An antibody Fv against methylated-DNA--[protein]-cysteine S-methyltransferase

The starting design is an antibody Fv that sits across the N-terminal helix and neighboring loops of its target, the DNA repair protein methylated-DNA--[protein]-cysteine S-methyltransferase.

Target: MNNLRNKVLKLTSGIPKGNITTYKILAEKLGTKAYRAVGTALKNNPTPIIIPCHRVVKSNGELGEFSSKVYKKEDLLREEGIEIKNNRIVDFKEKLYRF

Starting design: VH: QVQLVQSGAEVKKPGASVKVSCKASGYTFTVDVIEWVRQAPRQGLEWMGEIFSNSSSTRLNQKFKDRVTMTRDTSTSTVYMELSSLRSEDTAVYYCARQDILTNGEYWGQGTLVTVSS VL: DIVMTQTPLSLSVTPGQPASISCRSSQSELVGGFPNYLYWYLHKPGQPPQLLIYEISNRASGVPDRFSGSGSGTDFTLKISRVEAEDVGVYYCMQQGITTYTFGGGTKVEIK

Computed backbone of the complex, before any changes:
Amino acid sequence: MNNLRNKVLKLTSGIPKGNITTYKILAEKLGTKAYRAVGTALKNNPTPIIIPCHRVVKSNGELGEFSSKVYKKEDLLREEGIEIKNNRIVDFKEKLYRF
Amino acid sequence: QVQLVQSGAEVKKPGASVKVSCKASGYTFTVDVIEWVRQAPRQGLEWMGEIFSNSSSTRLNQKFKDRVTMTRDTSTSTVYMELSSLRSEDTAVYYCARQDILTNGEYWGQGTLVTVSS
Amino acid sequence: DIVMTQTPLSLSVTPGQPASISCRSSQSELVGGFPNYLYWYLHKPGQPPQLLIYEISNRASGVPDRFSGSGSGTDFTLKISRVEAEDVGVYYCMQQGITTYTFGGGTKVEIK
């Protein structure tokens, strides 16, 4: 059983609407350098939106990947009041959530 | 050392609301979730919902979502569960529990008896 | 909705003898959710519930090694190798889902 996957998804469930975090912050909070495993857990999120993996972005403010056939990551973020320009979060530092 | 202390017993009439507090002490902040679980007389345990202590995000049992509100006060390390439109079936002992997402540690409050009677 | 069914509803056990409690989920959490994480709790009268087993088979801190959990899919078992007087109470399984936590109906354990 992959304890890391569950912890990533549980932490992600706690990110408030209107904020974002990063893959690096998630990994650091979990005490791991397994950045690929964190990214894979989010890619394989079985319930997008319910577990808000769209709120996890790259450390440079770029959106990163999002696996939904119905929704676009930027559209979900915009609905939450997060502005995006050139594939990057506007006011990144202000929107950043640290657990 | 970790301690969750809940507010005292309450007697309420049908239609009223109750707000139970759960104050935490004795632990260093990690990412944790406060769960609310109740037990009615001669019944089993029933999960009511949870609140993330760092963000105030909540997840609620669908059975209660229209009647329960969970909030927190970071200055006092206290979470609250408010149940409105009380019915006699809501008579129960209400427990809060801290679940540490990172360590699997789990700590429980002493329970709060809420009695709903006319 | 997930339903957790425990059997038996009650047990009367001679001290020192083994006990076994079964928990069956109406739905596997592996389908579209967290891995099947099944927890066992003991609720003694006058005390809050106590976590015994987390994540199917891991004993919580301070729990004696006479308690063991096992299972997979939809079927899970808590075993007590030698029941002692302090083990009296109601045992609950609980399944951790993505959005909900669901308790079983409970199994009362008594000493003969």

All structures and changes in binding described here are computed predictions, with no measurement to confirm them. Numbering runs sequentially along each chain. Binder residues are marked VH or VL, and unmarked residues belong to the target.

Lys10 lies at the center of the site. It forms a salt bridge with VH Glu50 and a hydrogen bond with VL Tyr101, while VH Phe52 and VH Ile101 rest against it. To one side, CDR-H2 reaches Gly14, Pro16 and Tyr97. To the other, CDR-L1 covers Arg5, Asn6 and Leu9. Each mutant is built on, and compared with, the best design so far, called the parent.

What does VH S55P do, given that the serine hydrogen-bonds to the Gly14 backbone and lies against Pro16 and Tyr97? The mutant ranks worse. It has no reliable pose, but proline lacks a hydroxyl and restricts the backbone, and either could hurt.

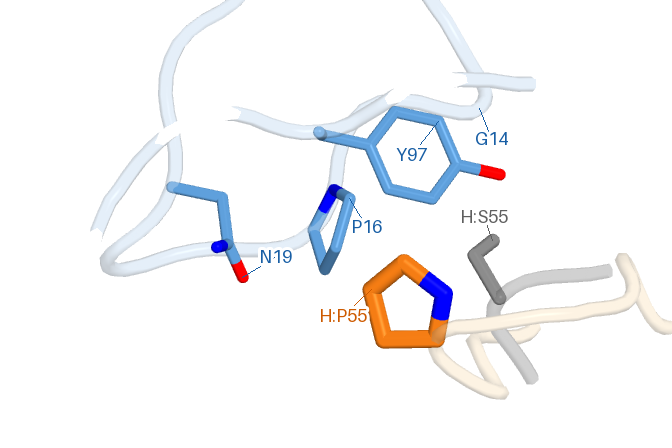
VH S55P near Gly14, Pro16 and Tyr97, with the old side chain gray, the new one orange and target residues blue. Each close-up shows one of several predicted models, with close polar atoms joined by dashes; the text counts only contacts that most of the models share.

How does VH N54G fare with VL V31P/G32S? The asparagine grazes Tyr97 and Phe99, the valine has no lasting contact, and the glycine brushes Pro46 and Thr47. Together the swaps rank worse. Such faint contacts explain little, though moving glycine and proline into or out of loops may alter their shape.

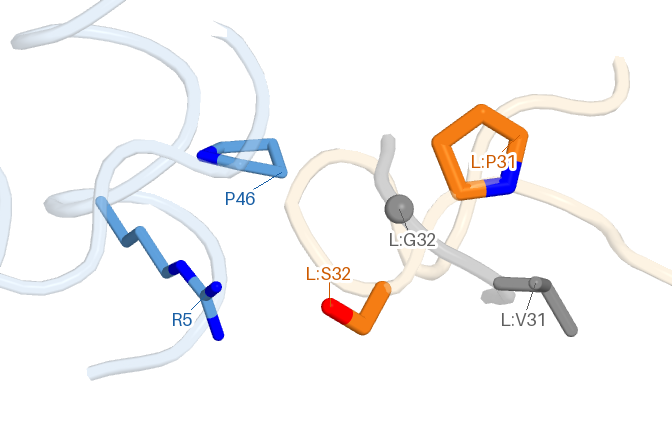
VL V31P/G32S with Arg5 and Pro46.

What about VL V31Y/F34L, which changes that same valine and the phenylalanine lying on Asn6 and Leu9? This ranks far worse. The new contacts are uncertain. Leucine may cover the helix less well than a flat ring, but the two swaps cannot be separated.

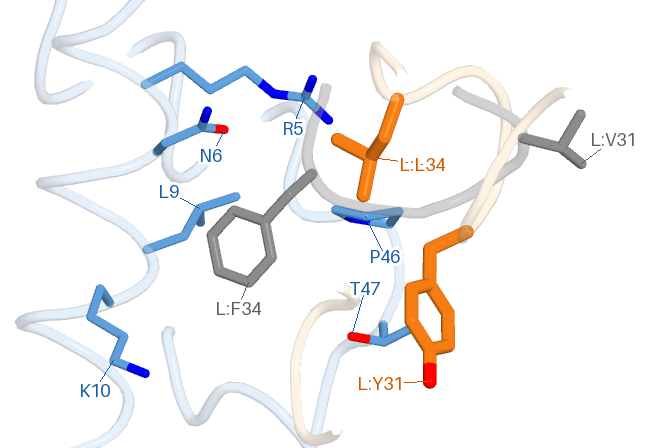
VL V31Y/F34L near Asn6, Leu9 and Pro46.

VH Ile101 packs against Lys10 and Leu11, VL Gly32 skims Pro46 and Thr47, and VL Tyr37 rests on Asn6. What follows from VH I101Y with VL G32I/Y37H? The ranking is far worse, and no dependable pose emerges. Crowding from two larger residues is one possible cause, and reduced cover for Asn6 is another.

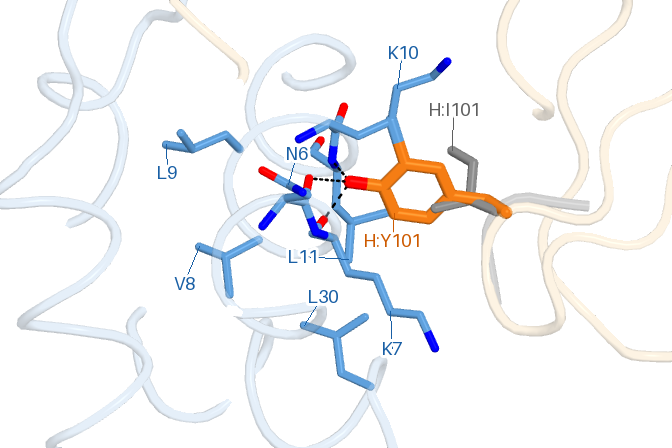
VH I101Y among Lys7, Lys10, Leu11 and Leu30.

VH Ser57 lightly meets the stretch from Ser13 to Pro16, and VL Thr99 just reaches Ile50. Where does VH S57D with VL T99S land? Far worse than the parent. The placement is unclear, but aspartate may be costly to strip of water beside this uncharged stretch, and serine lacks threonine's methyl group.

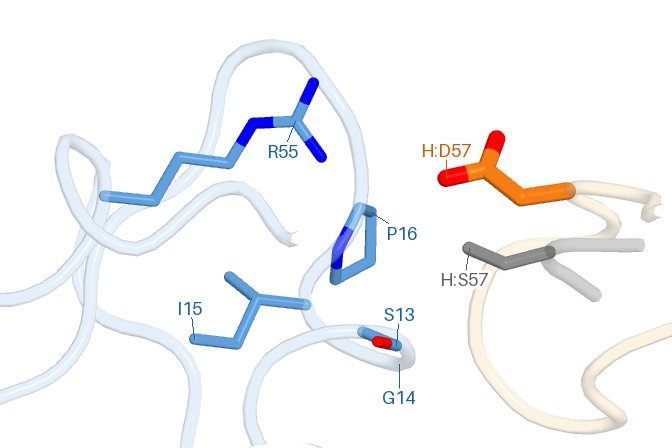
VH S57D beside Ser13, Gly14, Ile15 and Pro16.

What happens when VL G32K alone replaces the glycine near Pro46 and Thr47? It ranks far worse, with no trustworthy pose to show why. In this parent, the loop may have trouble accommodating a long side chain.

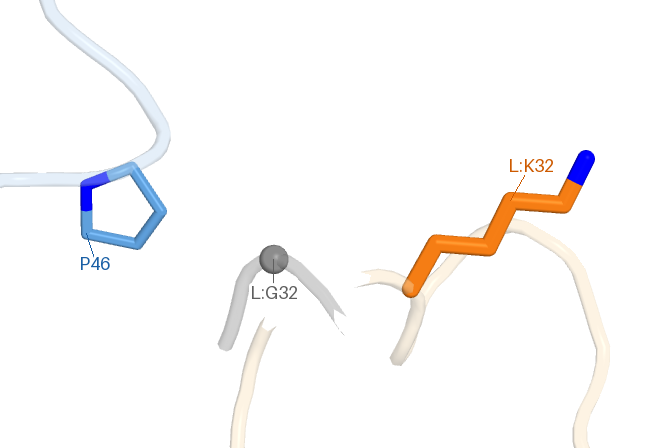
VL G32K with Pro46.

How about VH F52L with VL P35T/Y37I? The phenylalanine spans Lys10, Ser13 and Gly14, the proline grazes Arg5 and Asn6, and the tyrosine lies on Asn6. The mutant ranks far worse. Its contacts cannot be read with confidence, but losing two aromatic faces along the helix is a plausible cause.

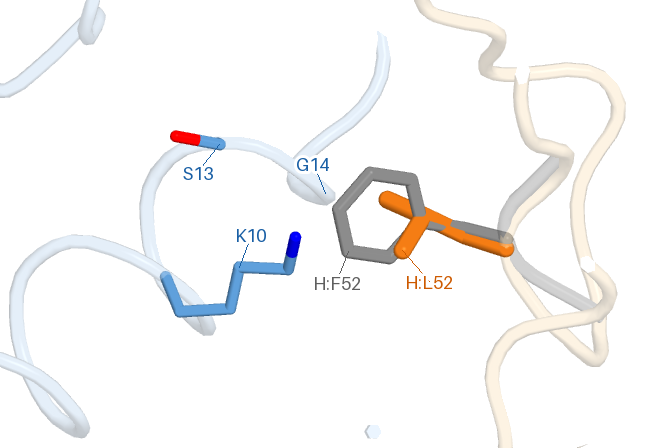
VH F52L with Lys10, Ser13 and Gly14.

What does VL F34Y do by adding a hydroxyl to the ring on Asn6 and Leu9? It ranks worse, so the starting design remains the parent. The pose is uncertain, but the hydroxyl may lack room or a partner near the nonpolar Leu9.

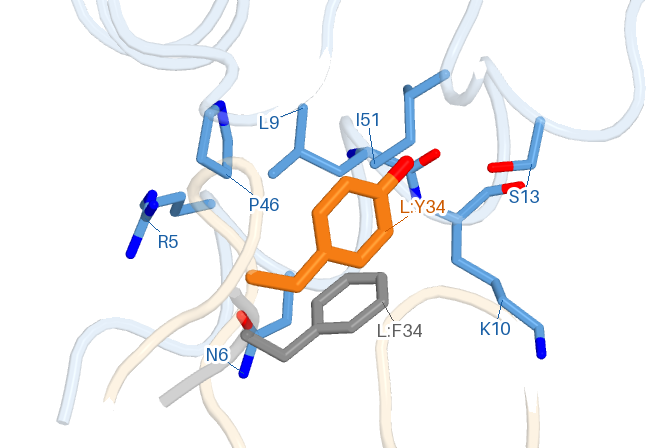
VL F34Y near Asn6, Leu9, Pro46 and Ile51.

What comes of VH S57V/Q99E with VL P35T? All three old residues make only glancing contact: the serine with Ser13 through Pro16, the glutamine with Lys10, and the proline with Arg5 and Asn6. This mutant ranks better and becomes the parent. VH Val57 now packs against Gly14 and Pro16, while VH Glu99 and VL Thr35 have no stable target contact. A small hydrophobic side chain plausibly suits the Pro16 ring, though the gain belongs to the three swaps together.

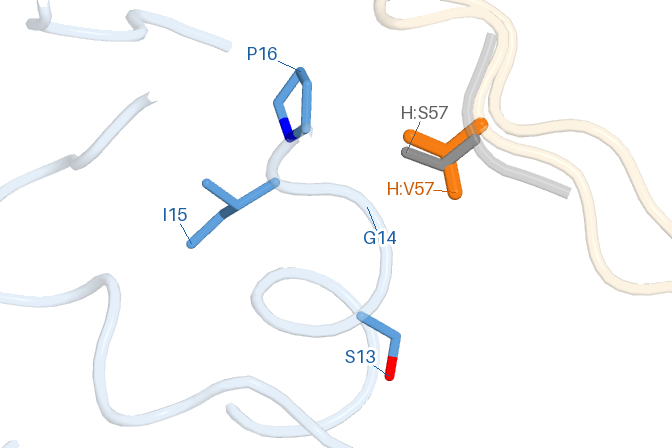
VH S57V beside Ser13, Gly14, Ile15 and Pro16.

In this parent, VH Phe52 still covers Lys10, Ser13 and Gly14, and VL Tyr37 both rests on Asn6 and hydrogen-bonds to it. What if VH F52N and VL Y37R come together? The result ranks far worse. VH Asn52 only brushes Gly14, and VL Arg37 finds no lasting partner. These polar side chains apparently cannot replace the packing of the rings.

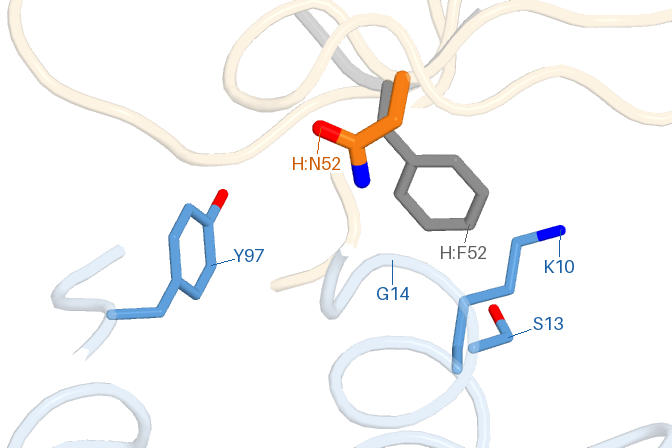
VH F52N with Lys10, Ser13, Gly14 and Tyr97.

How does VL V31Y/G32K fare, when the valine has no settled contact and the glycine just reaches Pro46? It ranks better, and both swaps carry forward. VL Tyr31 makes no steady contact, and VL Lys32 only grazes Arg5 and Pro46. Elsewhere, however, the VL Thr35 backbone gains a hydrogen bond to Asn6, and VL Thr99 settles against Ile50, which suggests an indirect effect on how the loops sit. Each swap appeared earlier in a mutant that ranked far worse, so their pairing or the changed parent probably matters.

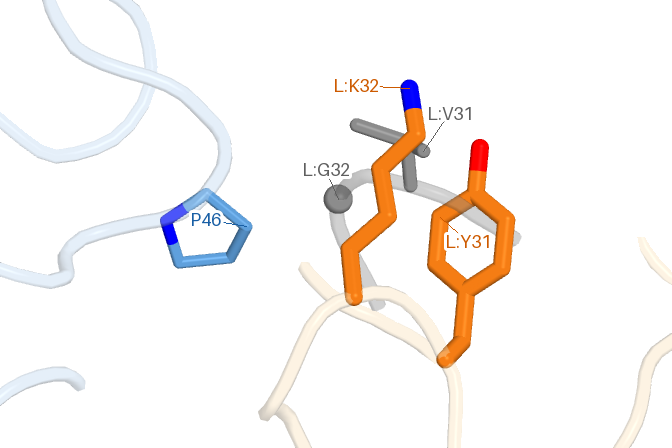
VL V31Y/G32K with Pro46.

What does VH F52H/S55Q do to the ring over Lys10, Ser13 and Gly14 and to the serine bonded to the Gly14 backbone? The pair ranks far worse and yields no reliable pose. Histidine is smaller and more polar than phenylalanine, and glutamine may be too long to reproduce serine's bond.

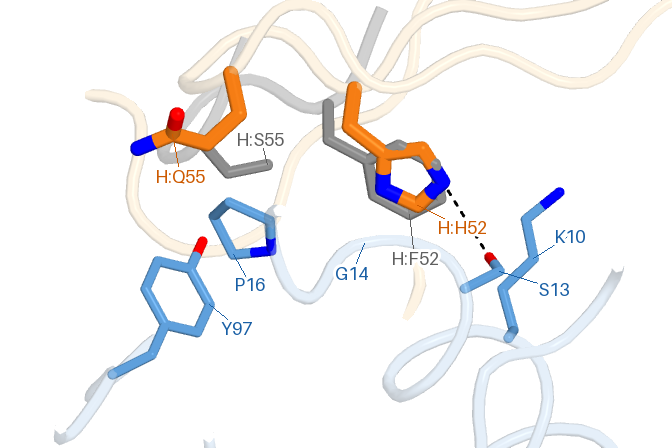
VH F52H/S55Q near Lys10, Gly14, Pro16 and Tyr97.

VH Asn104 lightly touches Lys7, so what does a negative charge from VH N104D bring? The ranking is about the same, and the parent stays. VH Asp104 forms a salt bridge with Lys7, and VH Glu35 and VH Glu99 gain bridges to Lys10. The cost of pulling charges out of water may cancel their attraction.

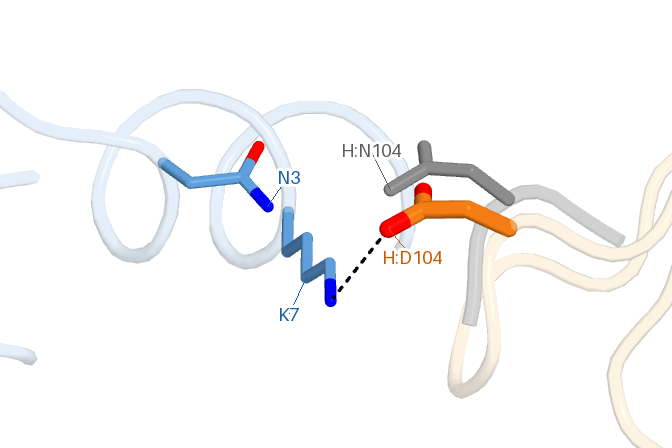
VH N104D with Asn3 and Lys7.

What about VH S55Q/V57S with VL F34L? The serine bonds to Gly14, the valine lies on Gly14 and Pro16, and the phenylalanine covers Asn6, Leu9 and Pro46. This combination ranks far worse. Its placement is uncertain, but it probably loosens the fit on both flanks at once.

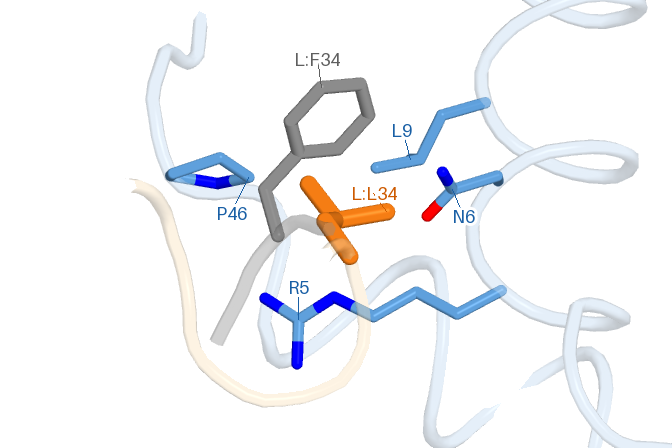
VL F34L with Arg5, Asn6, Leu9 and Pro46.

VH Asn54 now rests against Phe99, the target's C-terminal residue. What does VH N54K change? The mutant ranks better and takes over as parent. VH Lys54 keeps the Phe99 contact and hydrogen-bonds to the Arg98 backbone, while VH Val31 regains packing on Phe99. Lysine's length likely lets it lie along the ring while its amino group reaches the backbone.

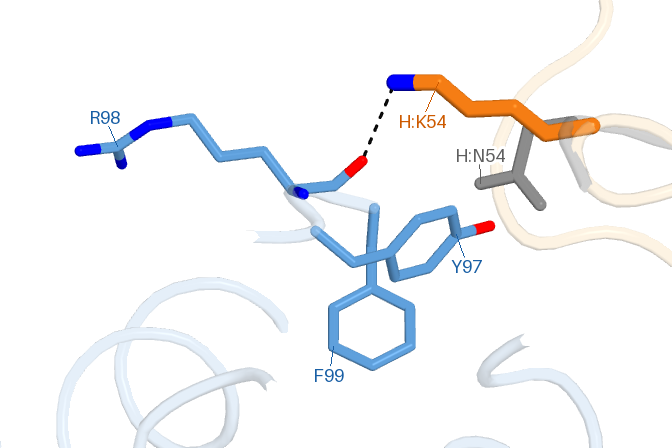
VH N54K with Tyr97, Arg98 and Phe99.

How does VH E50P/L102E with VL K32D compare? The glutamate pairs with Lys10, the leucine touches Leu30 and bonds to Lys7 through its backbone, and the lysine skims Arg5 and Pro46. It ranks far worse, without a dependable pose. Losing the central salt bridge and putting a charge beside Leu30 are both plausible causes.

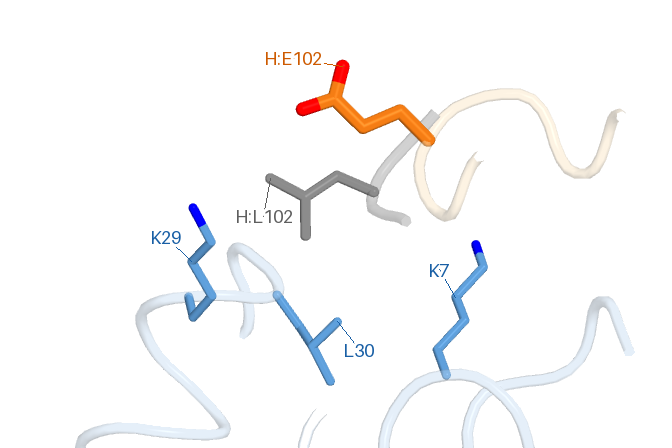
VH L102E near Lys7, Lys29 and Leu30.

VL Thr100 has no lasting contact, while VL Tyr101 hydrogen-bonds to Lys10. What follows from VL T100P/Y101H? The mutant ranks far worse. VL Pro100 stays off the target, VL His101 only grazes Lys10, and the pose shifts. The bonds from VH Lys54 to Arg98 and from VL Thr35 to Asn6 disappear, as does the packing of VH Val31 on Phe99. A shorter side chain, a stiffer loop or both may unseat these distant contacts.

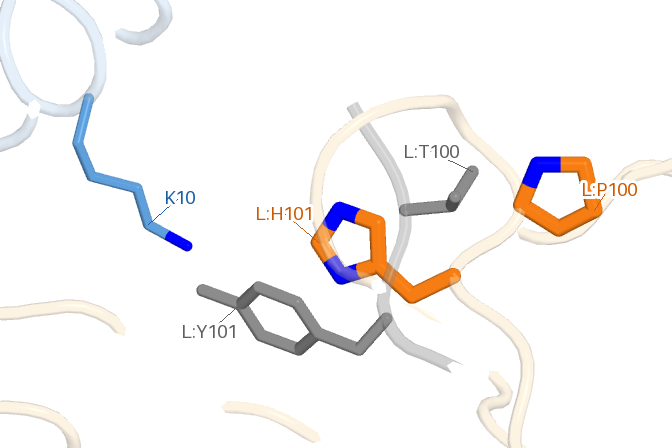
VL T100P/Y101H with Lys10.

What happens with VH K54S and VL K32S, when the first lysine holds Arg98 and Phe99 and the second brushes Arg5 and Pro46? This ranks worse. VH Ser54 hydrogen-bonds to Tyr97 instead, and VL Ser32 just reaches Pro46. The new bond seems not to repay the lost reach, though either swap may contribute.

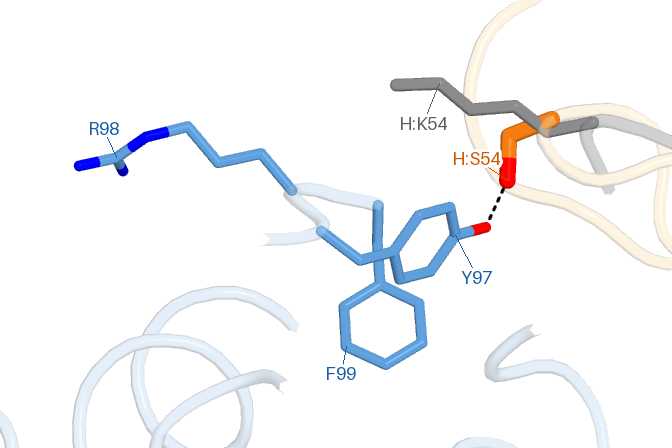
VH K54S with Tyr97, Arg98 and Phe99.

The best design overall carries VH N54K/S57V/Q99E and VL V31Y/G32K/P35T. It ranks far better than the start, and its interface is predicted with confidence.

Final design: VH: QVQLVQSGAEVKKPGASVKVSCKASGYTFTVDVIEWVRQAPRQGLEWMGEIFSKSSVTRLNQKFKDRVTMTRDTSTSTVYMELSSLRSEDTAVYYCAREDILTNGEYWGQGTLVTVSS VL: DIVMTQTPLSLSVTPGQPASISCRSSQSELYKGFTNYLYWYLHKPGQPPQLLIYEISNRASGVPDRFSGSGSGTDFTLKISRVEAEDVGVYYCMQQGITTYTFGGGTKVEIK

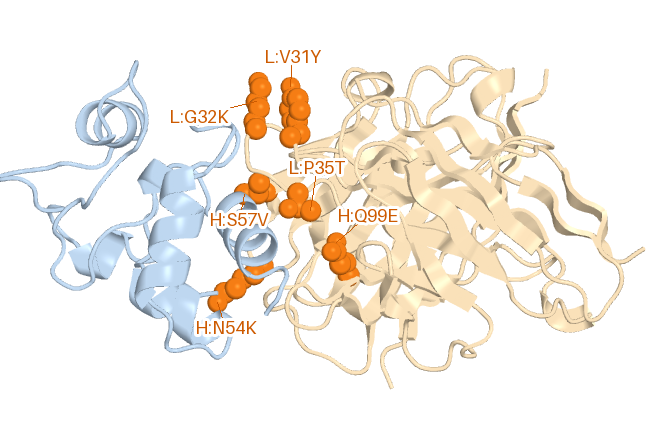
The final complex, with the target pale blue, the binder pale orange and side chains that differ from the start as orange spheres.

The predictions favor a binder that surrounds Lys10 with an acid at VH 50, a tyrosine hydroxyl at VL 101, a phenyl ring at VH 52 and a hydrophobic side chain at VH 101. Nearby, they favor keeping VH Leu102 against Leu30, VL Phe34 over Asn6 and Leu9, and VL Tyr37 on Asn6. In CDR-H2, the preferred pattern is a small hydrogen-bond donor at VH 55 for the Gly14 backbone, valine at VH 57 against Pro16, and lysine at VH 54 reaching Arg98 and Phe99. Only that lysine's gain is isolated by a single swap, and VL Tyr31 and VL Lys32 are supported only as a pair in an already altered parent.

The predictions disfavor mutants that trade away the interface's aromatic residues, add a hydroxyl at VL 34 or put new prolines in the binding loops, although much of this evidence comes from combined swaps. Extra salt bridges alone bring no predicted gain, so even on this lysine-rich surface, close packing and well-placed hydrogen bonds appear to matter more than added negative charge.